Mutating a two-helix minibinder against a MaoC-like protein

The target was a MaoC-like domain-containing protein from Microvirga, and the starting design was a 66-residue minibinder.

Target sequence: MAEPLRVRQASDLGQFLHQPLGPTAWRRVGQDAITAFAALTTDPQWIHVDLARAADELSGGRTIVPGHLLLALLPSLVRETYVVTEARSSWLAALRNVRFRQAIGCDAPFRLCGRLLAVRQRGLTTFVEMQCELVLADRTVAMEVHRVDAFRS

Starting design: MDPSMTRKEKISAIYAEVIEKQNDAIDKVLKAAGDDDFAPETEAALLQVTKDFHAEYKRRIKALDQ

Modelled complex:
């Protein structure tokens, strides 16, 4: 398991543009988490929560991790690729160009591969733009997103 | 398996049993890999575990419906 890239200030990330970040450790999402997320978001679609129907009707035979849950996992996954150790605070500024190319099945392993696209300083705030991909064990890219985080010094 | 269970309950039980075996296998693969998550052998082993789950789960479901 690779250590995350560590910088003191977000602006220091500029020297690592276009270099690969991660991949993270392999992640899995179990049925209990999927069902809880679907209930929390009041969207318990059968493809996420109905094991019997998934066995009969879905090609992988397993339920599918909700796409929004995959997006919700990004902060912890990104933290495995880089950390800004002296930021006063940080927040999600944008998610752009989200594409779901392949379903990720319940308990199927995936990991995040990333690449820094830009580092833009605006006053005391630095915006860090990262291309993120969730990649399956067969190297299929299941999800891609252009994520922007803001760091305050 | 309790013969009074519905088909839905039986499938859920089968899934739980098969996924437990898959997760144990994944944990073994990752423990053996240690810090070398980039190795092609690790990727191939994880893919094989996923294929084994799929095959076993389908076998168990087919047996249930006979």
């Amino acid at each position: 398991m690779a250590e995350p890239l560590r910088v003191r200030q977000a602006s220091d990330l500029g020297q690592f543009l276009h270099q690969p970040l991660g991949p993270t450790a392999w992640r899995r999402v179990g049925q209990d988490a999927i069902t809880a997320f679907a209930a929390l978001t009041t969207d318990p679609q059968w493809i996420h929560v109905d094991l019997a129907r998934a066995a009969d009707e879905l090609s992988g035979g397993r339920t599918i991790v909700p796409g929004h849950l995959l997006l919700a996992l990004l902060p912890s996954l990104v933290r495995e690729t880089y950390v800004v150790t002296e930021a006063r605070s940080s927040w999600l500024a944008a998610l752009r160009n989200v594409r779901f190319r392949q379903a990720i099945g319940c308990d199927a392993p995936f990991r995040l591969c990333g690449r820094l696209l830009a580092v833009r300083q605006r006053g005391l705030t630095t915006f860090v733009e990262m291309q993120c991909e969730l990649v399956l064990a067969d190297r299929t890219v299941a999800m891609e997103v252009h994520r922007v985080d803001a760091f305050r010094s | 398996m309790d013969p009074s269970m519905t088909r839905k309950e039986k499938i859920s039980a089968i899934y739980a049993e098969v996924i437990e075996k898959q997760n144990d296998a994944i944990d073994k693969v990752l423990k053996a890999a240690g810090d070398d998550d980039f190795a092609p052998e690790t990727e191939a082993a994880l893919l094989q575990v996923t294929k084994d789950f799929h095959a076993e789960y389908k076998r168990r479901i087919k047996a249930l419906d006979q």

The binder laid two helices and their connecting loop across the target. Its first helix ran from the target's Leu51, Ala52 and Asp56, past Asp107 and Arg28, to Trp26. The loop lay by the target's Met1, Pro23 and Arg111, and the second helix returned past Arg139 toward Arg62, Gly60 and Ala55.

All structures here were modelled, and it was computation, not experiment, that decided whether a mutation strengthened, weakened or maintained binding. Each mutant was made from the running best and compared with it, beginning with the starting design.

1. R7H with Y15Q was expected to be a weaker binder. The binder's Arg7 had formed a salt bridge with the target's Asp56, while its Tyr15 rested on the target's Leu51. Histidine is shorter than arginine and usually uncharged, and glutamine lacks an aromatic face. Either loss could have mattered, but the mutant could not be placed reliably on the target.

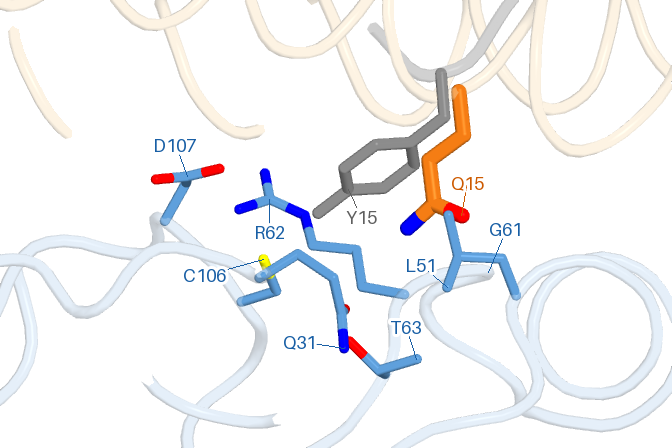
Y15Q near the target's Leu51, Arg62 and Asp107, with the old side chain in gray, the new one in orange and target residues in blue. Dashes in these pictures mark polar contacts in a single prediction; only those that persist from model to model count as bonds in the text.

2. Pairing D37Y with H54L also gave what was expected to be a weaker binder. The backbone of the binder's Asp37 had hydrogen-bonded to the target's Arg111, and its His54 to the backbone of the target's Gly60. Leucine's side chain cannot make such a bond, though with no dependable model of the complex, the cause stayed open.

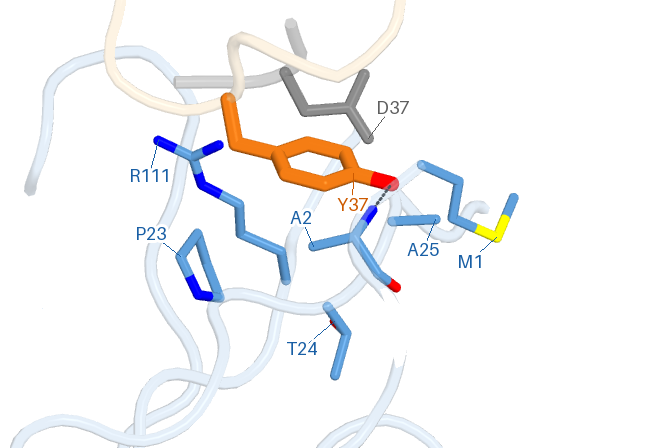
D37Y beside the target's Pro23, Ala25 and Arg111.

3. The mutant carrying Y15F and L46E was expected to bind more weakly. Phenylalanine kept the ring that had met the target's Leu51 but dropped the hydroxyl. Glutamate put a charge where the binder's Leu46 had lain against the target's Trp26, plausibly a poor trade on a hydrophobic surface. Again, the binding position was uncertain.

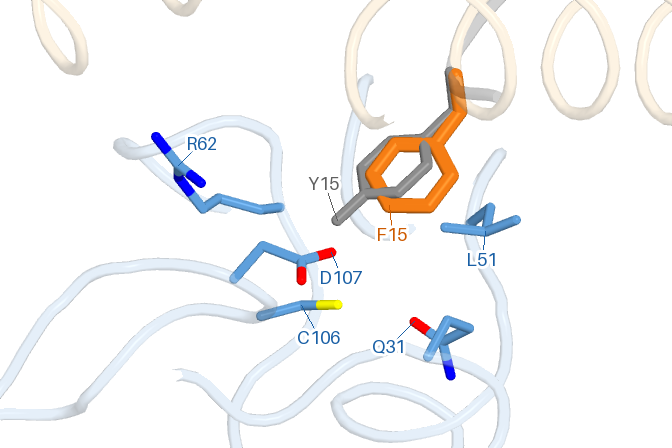
Y15F, laid onto the earlier design's pose, near the target's Leu51, Arg62 and Cys106.

4. I11V was expected to be a stronger binder and became the running best. The binder's Ile11 had touched the target's Ala52, whereas the smaller valine reached Leu51 as well. The binder's Tyr15 gained a hydrogen bond to the backbone of the target's Cys106. Trimming one carbon may have let the helix settle better, even though the binder's Asp65 now came close to the target's like-charged Asp56.

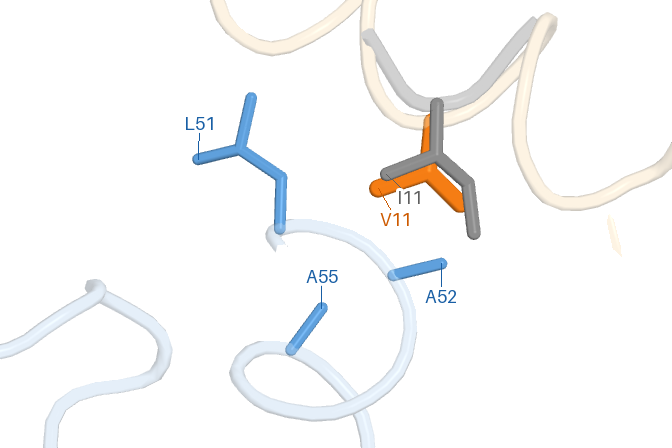
I11V with the target's Leu51, Ala52 and Ala55.

5. Next came S12A with E43F, expected to be a weaker binder. The binder's Ser12 had only grazed the target's Leu51, but its Glu43 had formed salt bridges with the target's Arg111 and Arg139. Losing that charge seemed the likelier cause, although the mutations were not separated and no trustworthy pose emerged.

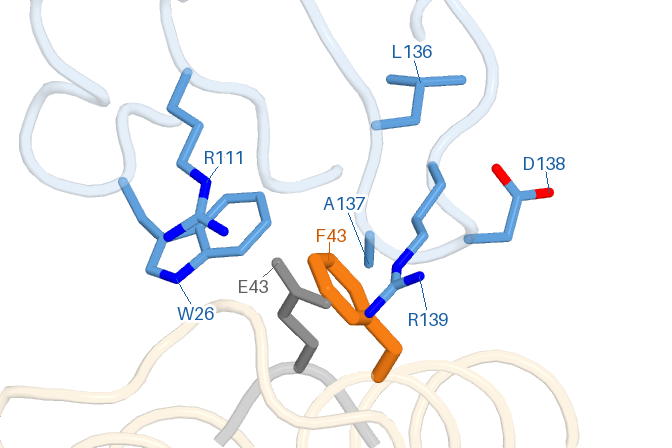
E43F among the target's Trp26, Arg111 and Arg139.

6. D37Q and F38D together were expected to make a much stronger binder, and both were carried forward. The binder's Asp37 had by now been hydrogen-bonding through its backbone to the target's Trp26. Gln37 kept that bond, added others to Arg111 and the Trp26 backbone, and nestled against Ala25 and Trp26. The binder's Phe38 had spread over the target's N-terminus, Pro23, Thr24 and Arg111. Asp38 still touched Pro23 and formed a salt bridge with Arg111. Better-matched polar contacts in the loop apparently outweighed the lost packing, and the loss of contact between the binder's Tyr15 and the target's Cys106.

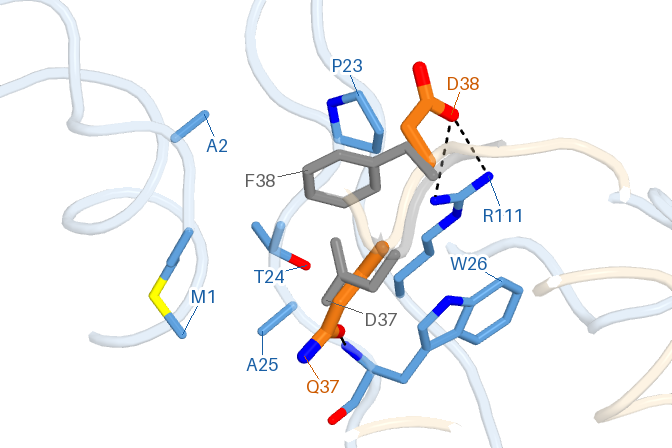
D37Q and F38D alongside the target's Pro23, Ala25, Trp26 and Arg111.

7. With N23D and D27W, the design was expected to be a far weaker binder. The binder's Asn23 had hydrogen-bonded to the target's Arg28, and its Asp27 had formed a salt bridge there. Asp23 took over the salt bridge but sat near the target's Asp107, where repulsion was likely, while Trp27 found no lasting partner. The binder's Ile26 and Leu30 also came away from the target's Pro109 and Trp26, respectively.

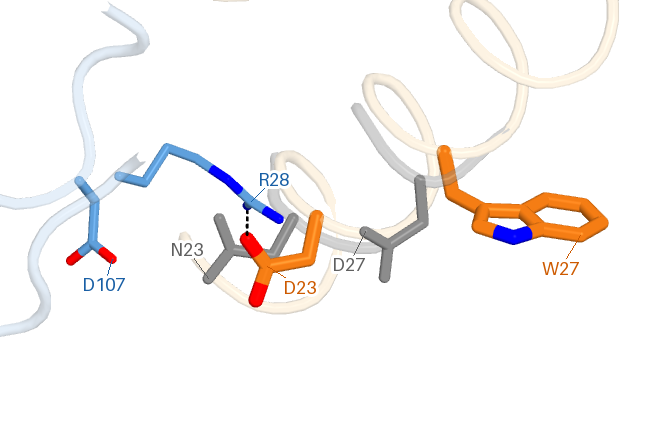
N23D and D27W with the target's Arg28 and Asp107.

8. N23W plus L46Y was likewise expected to be a much weaker binder. Large rings replaced the binder's Asn23, partner to the target's Arg28, and its Leu46, which had rested on the target's Trp26. Crowding was a possible reason, but the modelled complex was too uncertain to show it.

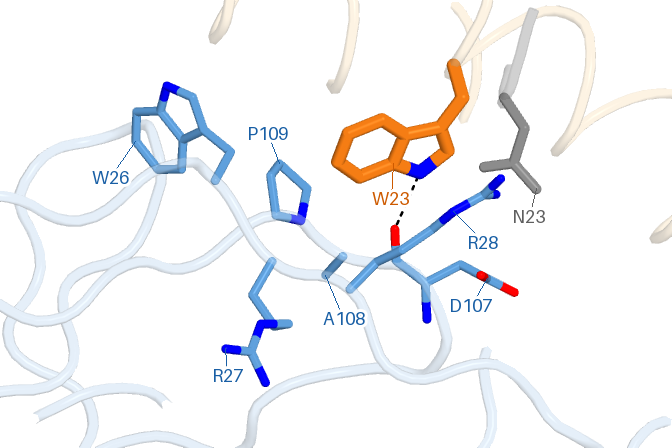
N23W near the target's Arg28, Asp107 and Pro109.

9. Combining A13V with Y57L produced what was expected to be a much stronger binder, and the pair joined the running best. Binder position 13 had no persistent target contact before or after. Tyr57 had touched the target's Ala55, and Leu57 met both Ala55 and Gly61, suggesting that a compact hydrophobe suited these small residues. The binder's Lys8 gained packing on the target's Ala52, and its Tyr15 exchanged a hydrogen bond to Asp107 for one to the Thr63 backbone while leaning on Arg62. The binder's Val11 left Leu51, and its Gln37 lost the bond to Arg111. Val13 could have contributed indirectly, so the gain belonged to the pair.

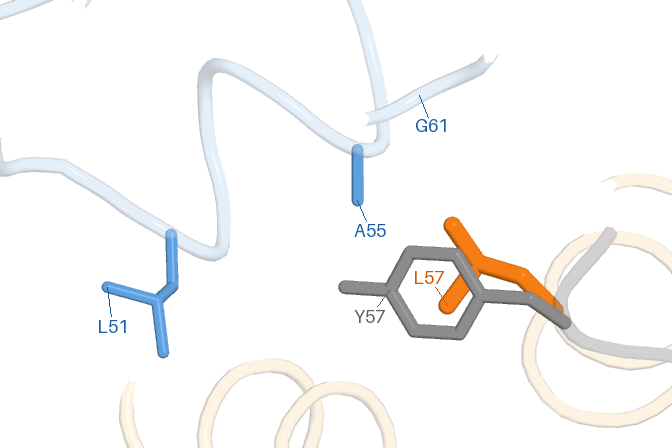
Y57L with the target's Leu51, Ala55 and Gly61.

10. On its own, I26D was expected to be a weaker binder. The binder's Ile26 had packed against the target's Arg28 and Pro109, but aspartate only brushed them and Asp107. The binder's Thr50 lost touch with Pro109 too. Despite the nearby arginine, this spot seemed to need nonpolar bulk more than a negative charge.

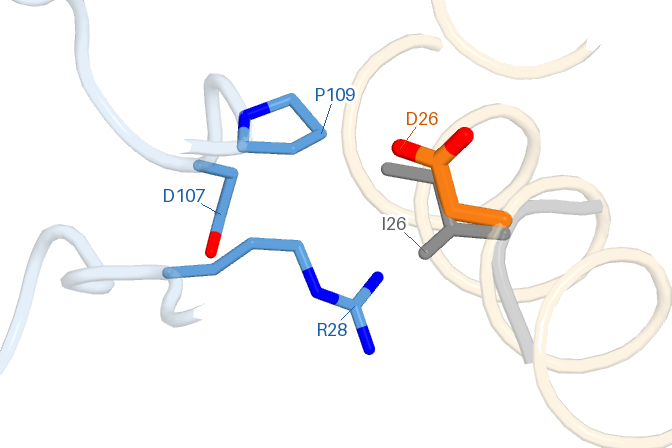
I26D beside the target's Arg28, Asp107 and Pro109.

11. The conservative pair D36N and D38E was expected to give a far weaker binder. Asn36 gave up the faint contact that the binder's Asp36 had made with the target's Met1. Glu38 stayed on the target's Pro23 but lost the salt bridge to Arg111, and the binder's Gln37 slipped off Ala25. Glutamate's extra carbon may have misplaced the charge, though D36N could have shared the blame.

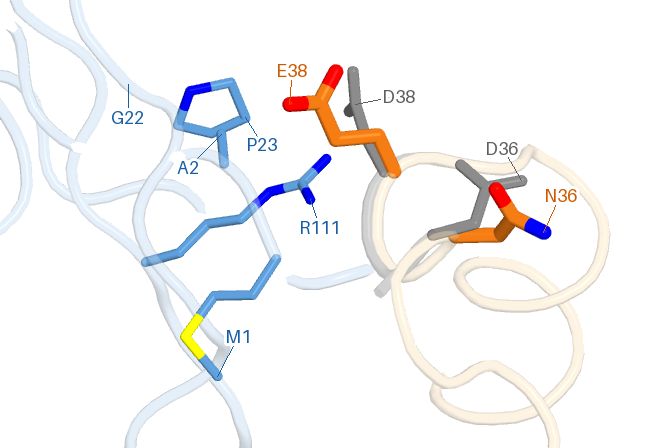
D38E and D36N near the target's Met1, Pro23 and Arg111.

12. Y15D with D38S was expected to bind much more weakly. The binder's Tyr15 had packed on the target's Leu51 and Arg62 and hydrogen-bonded to Thr63. Asp15 kept Leu51 and formed a salt bridge with Arg62, but lost Thr63. Ser38 offered the target's Arg111 a hydrogen bond in place of a salt bridge and left Pro23. Elsewhere, the binder's Ile19 and Gln37 gained contacts while its Glu43, Thr50 and Phe53 lost packing. The new interactions apparently could not replace the old.

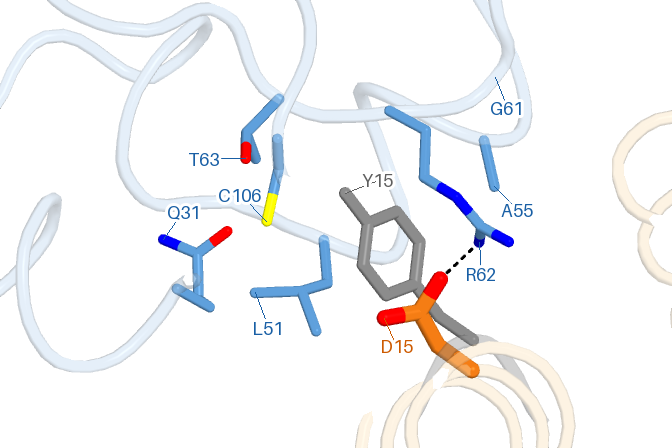
Y15D among the target's Leu51, Arg62 and Thr63.

13. A much weaker binder was also expected from K8E and E43L. The binder's Lys8 had formed a salt bridge with the target's Asp50 and packed on Ala52, whereas Glu8 scarcely reached Ala52. Leu43 preserved Glu43's contact with the target's Trp26 but could not pair with Arg111 or Arg139. The binder's Tyr15 and Asn23 lost hydrogen bonds as well. Removing complementary charges at both ends of the interface probably explained the drop.

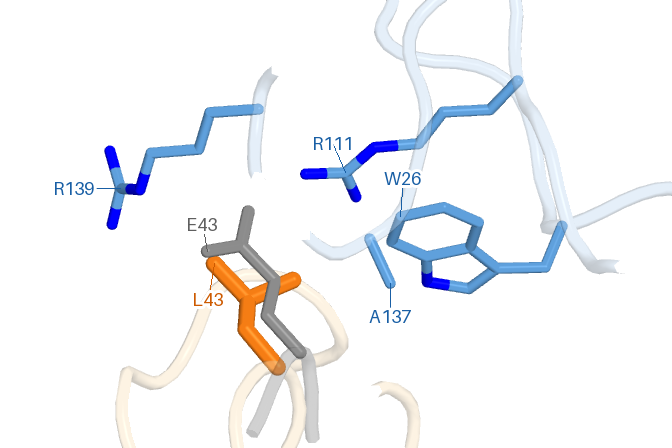
E43L with the target's Trp26, Arg111 and Arg139.

14. The R7K and L57Q mutant was expected to be a weaker binder. Lys7 kept the binder's positive charge but not Arg7's salt bridge to the target's Asp56, perhaps for lack of reach. Gln57 traded Leu57's packing on the target's Ala55 and Gly61 for hydrogen bonds to Arg62 and the Gly61 backbone. Around the target's Arg62, the binder's Gln57 and Ile19 gained packing while its Phe53 lost it, and the binder's Gln22 and Thr50 also shed contacts.

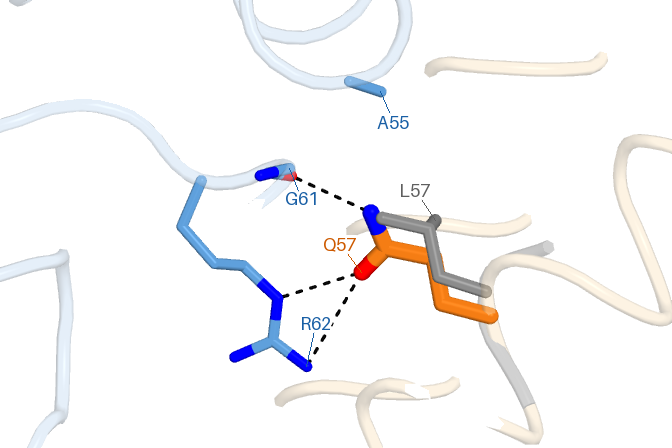
L57Q beside the target's Ala55, Gly61 and Arg62.

15. Together, I26W and F53D were expected to make a far weaker binder. The new tryptophan retained Ile26's contacts with the target's Arg28 and Pro109 and extended to the target's Trp26 and Ala137. Asp53, however, hardly met the target's Arg62, on which Phe53 had rested. The binder's Tyr15 and Asn23 also lost hydrogen bonds. Either the missing ring at 53 or the added bulk at 26 might have unsettled the fit.

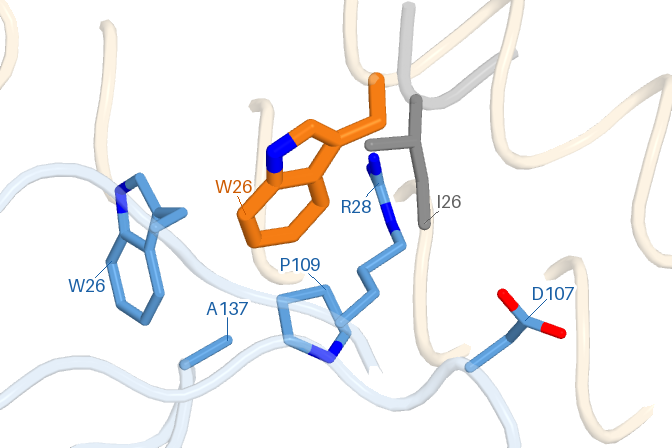
I26W among the target's Trp26, Arg28, Pro109 and Ala137.

16. D35N was expected to be a roughly equal binder and was not kept. Before and after, binder residue 35 made a backbone-to-backbone hydrogen bond with the target's Met1. That bond does not involve the side chain, which probably explained why its charge mattered little.

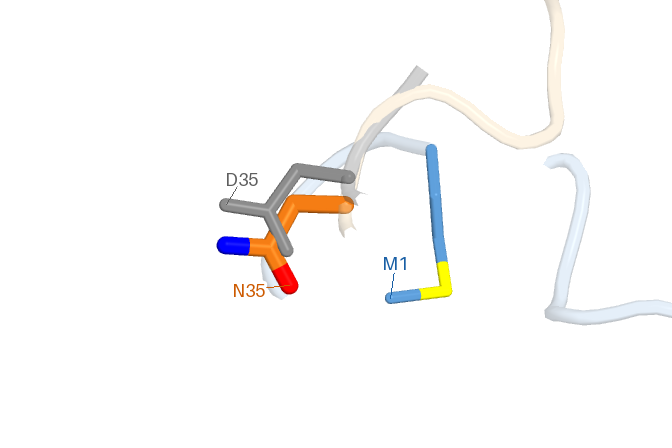
D35N next to the target's Met1.

17. The single mutation Q22M was expected to yield a much weaker binder. The binder's Gln22 had hydrogen-bonded to the target's Arg62 and the backbone of Asp107. Methionine touched both residues without making those bonds, and the binder's Thr50 lost contact with the target's Pro109. Since the side chains are similar in size, the amide appeared to be what counted.

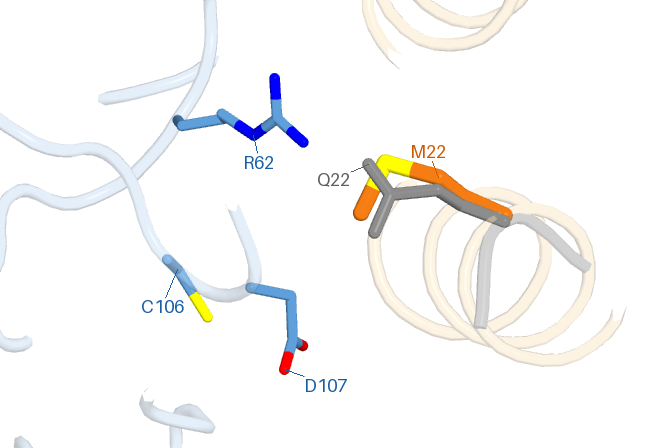
Q22M with the target's Arg62, Cys106 and Asp107.

18. V11I with E43P was expected to be a far weaker binder, and it adopted a different pose. Where the binder's Val11 had met the target's Ala52, Ile11 lay against the target's Glu57. Pro43 kept none of Glu43's contacts with the target's Trp26, Arg111 and Arg139. Proline both removes the charge and tends to disrupt helices, making it the likelier cause, although undoing I11V may have added to the loss.

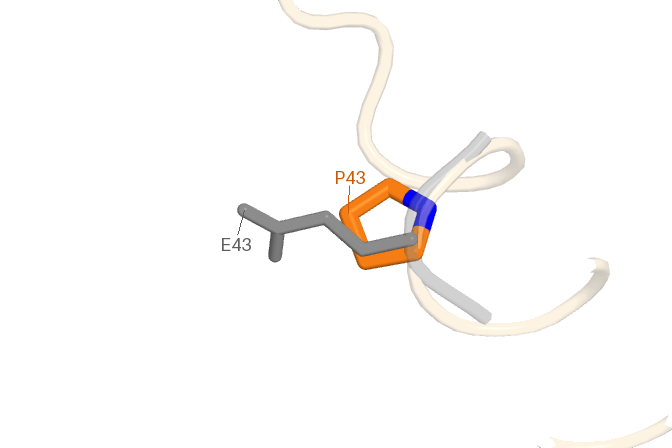
E43P, with the old binder laid onto the new pose and no target residue close enough to be drawn.

The best design overall was mutant 9, carrying I11V, A13V, D37Q, F38D and Y57L. It was expected to be a much stronger binder than the starting design, and its interface was modelled with confidence.

Final design: MDPSMTRKEKVSVIYAEVIEKQNDAIDKVLKAAGDDQDAPETEAALLQVTKDFHAELKRRIKALDQ

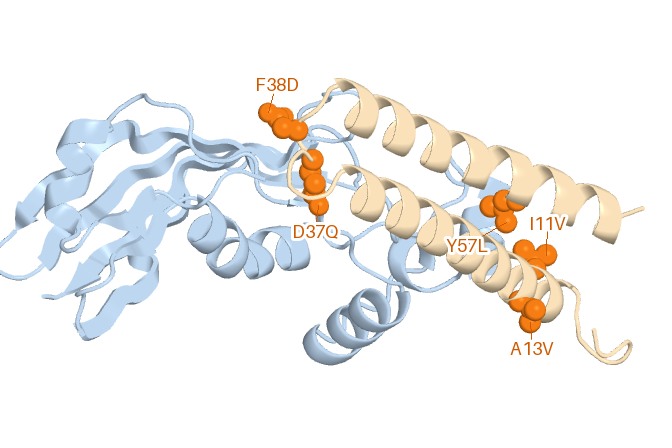
The whole final complex, with the target in pale blue, the binder in pale orange and side chains that differ from the start as orange spheres.

The predictions favored a binder that answered this target's charges with well-placed partners: Arg7 for the target's Asp56, Lys8 for Asp50, Asp27 for Arg28, Asp38 for Arg111, and Glu43 for Arg111 and Arg139. They also favored hydrogen bonding from the binder's Gln22 and Asn23 around the target's Asp107, from Tyr15 to the target's Thr63, and from Gln37 to the target's Trp26.

Between these polar contacts, the models preferred moderately sized hydrophobes: the binder's Val11 on the target's Ala52, Ile26 on Arg28 and Pro109, Leu46 on Trp26, and Leu57 on Ala55 and Gly61, along with the ring of Phe53 against Arg62. Single mutations gave the clearest evidence, supporting valine at binder position 11, an amide at 22 and a nonpolar side chain at 26, while 35 tolerated losing its charge. The other preferences rested on paired mutations or modelled contacts and were less certain.

The predictions argued against replacing packing residues with acids simply because a target arginine lay nearby, removing the acid at binder position 43, or putting tryptophan at 23 or 27. Even swaps that kept the charge, at 7 and 38, lost their modelled salt bridges, so side-chain length and shape deserved as much care as charge.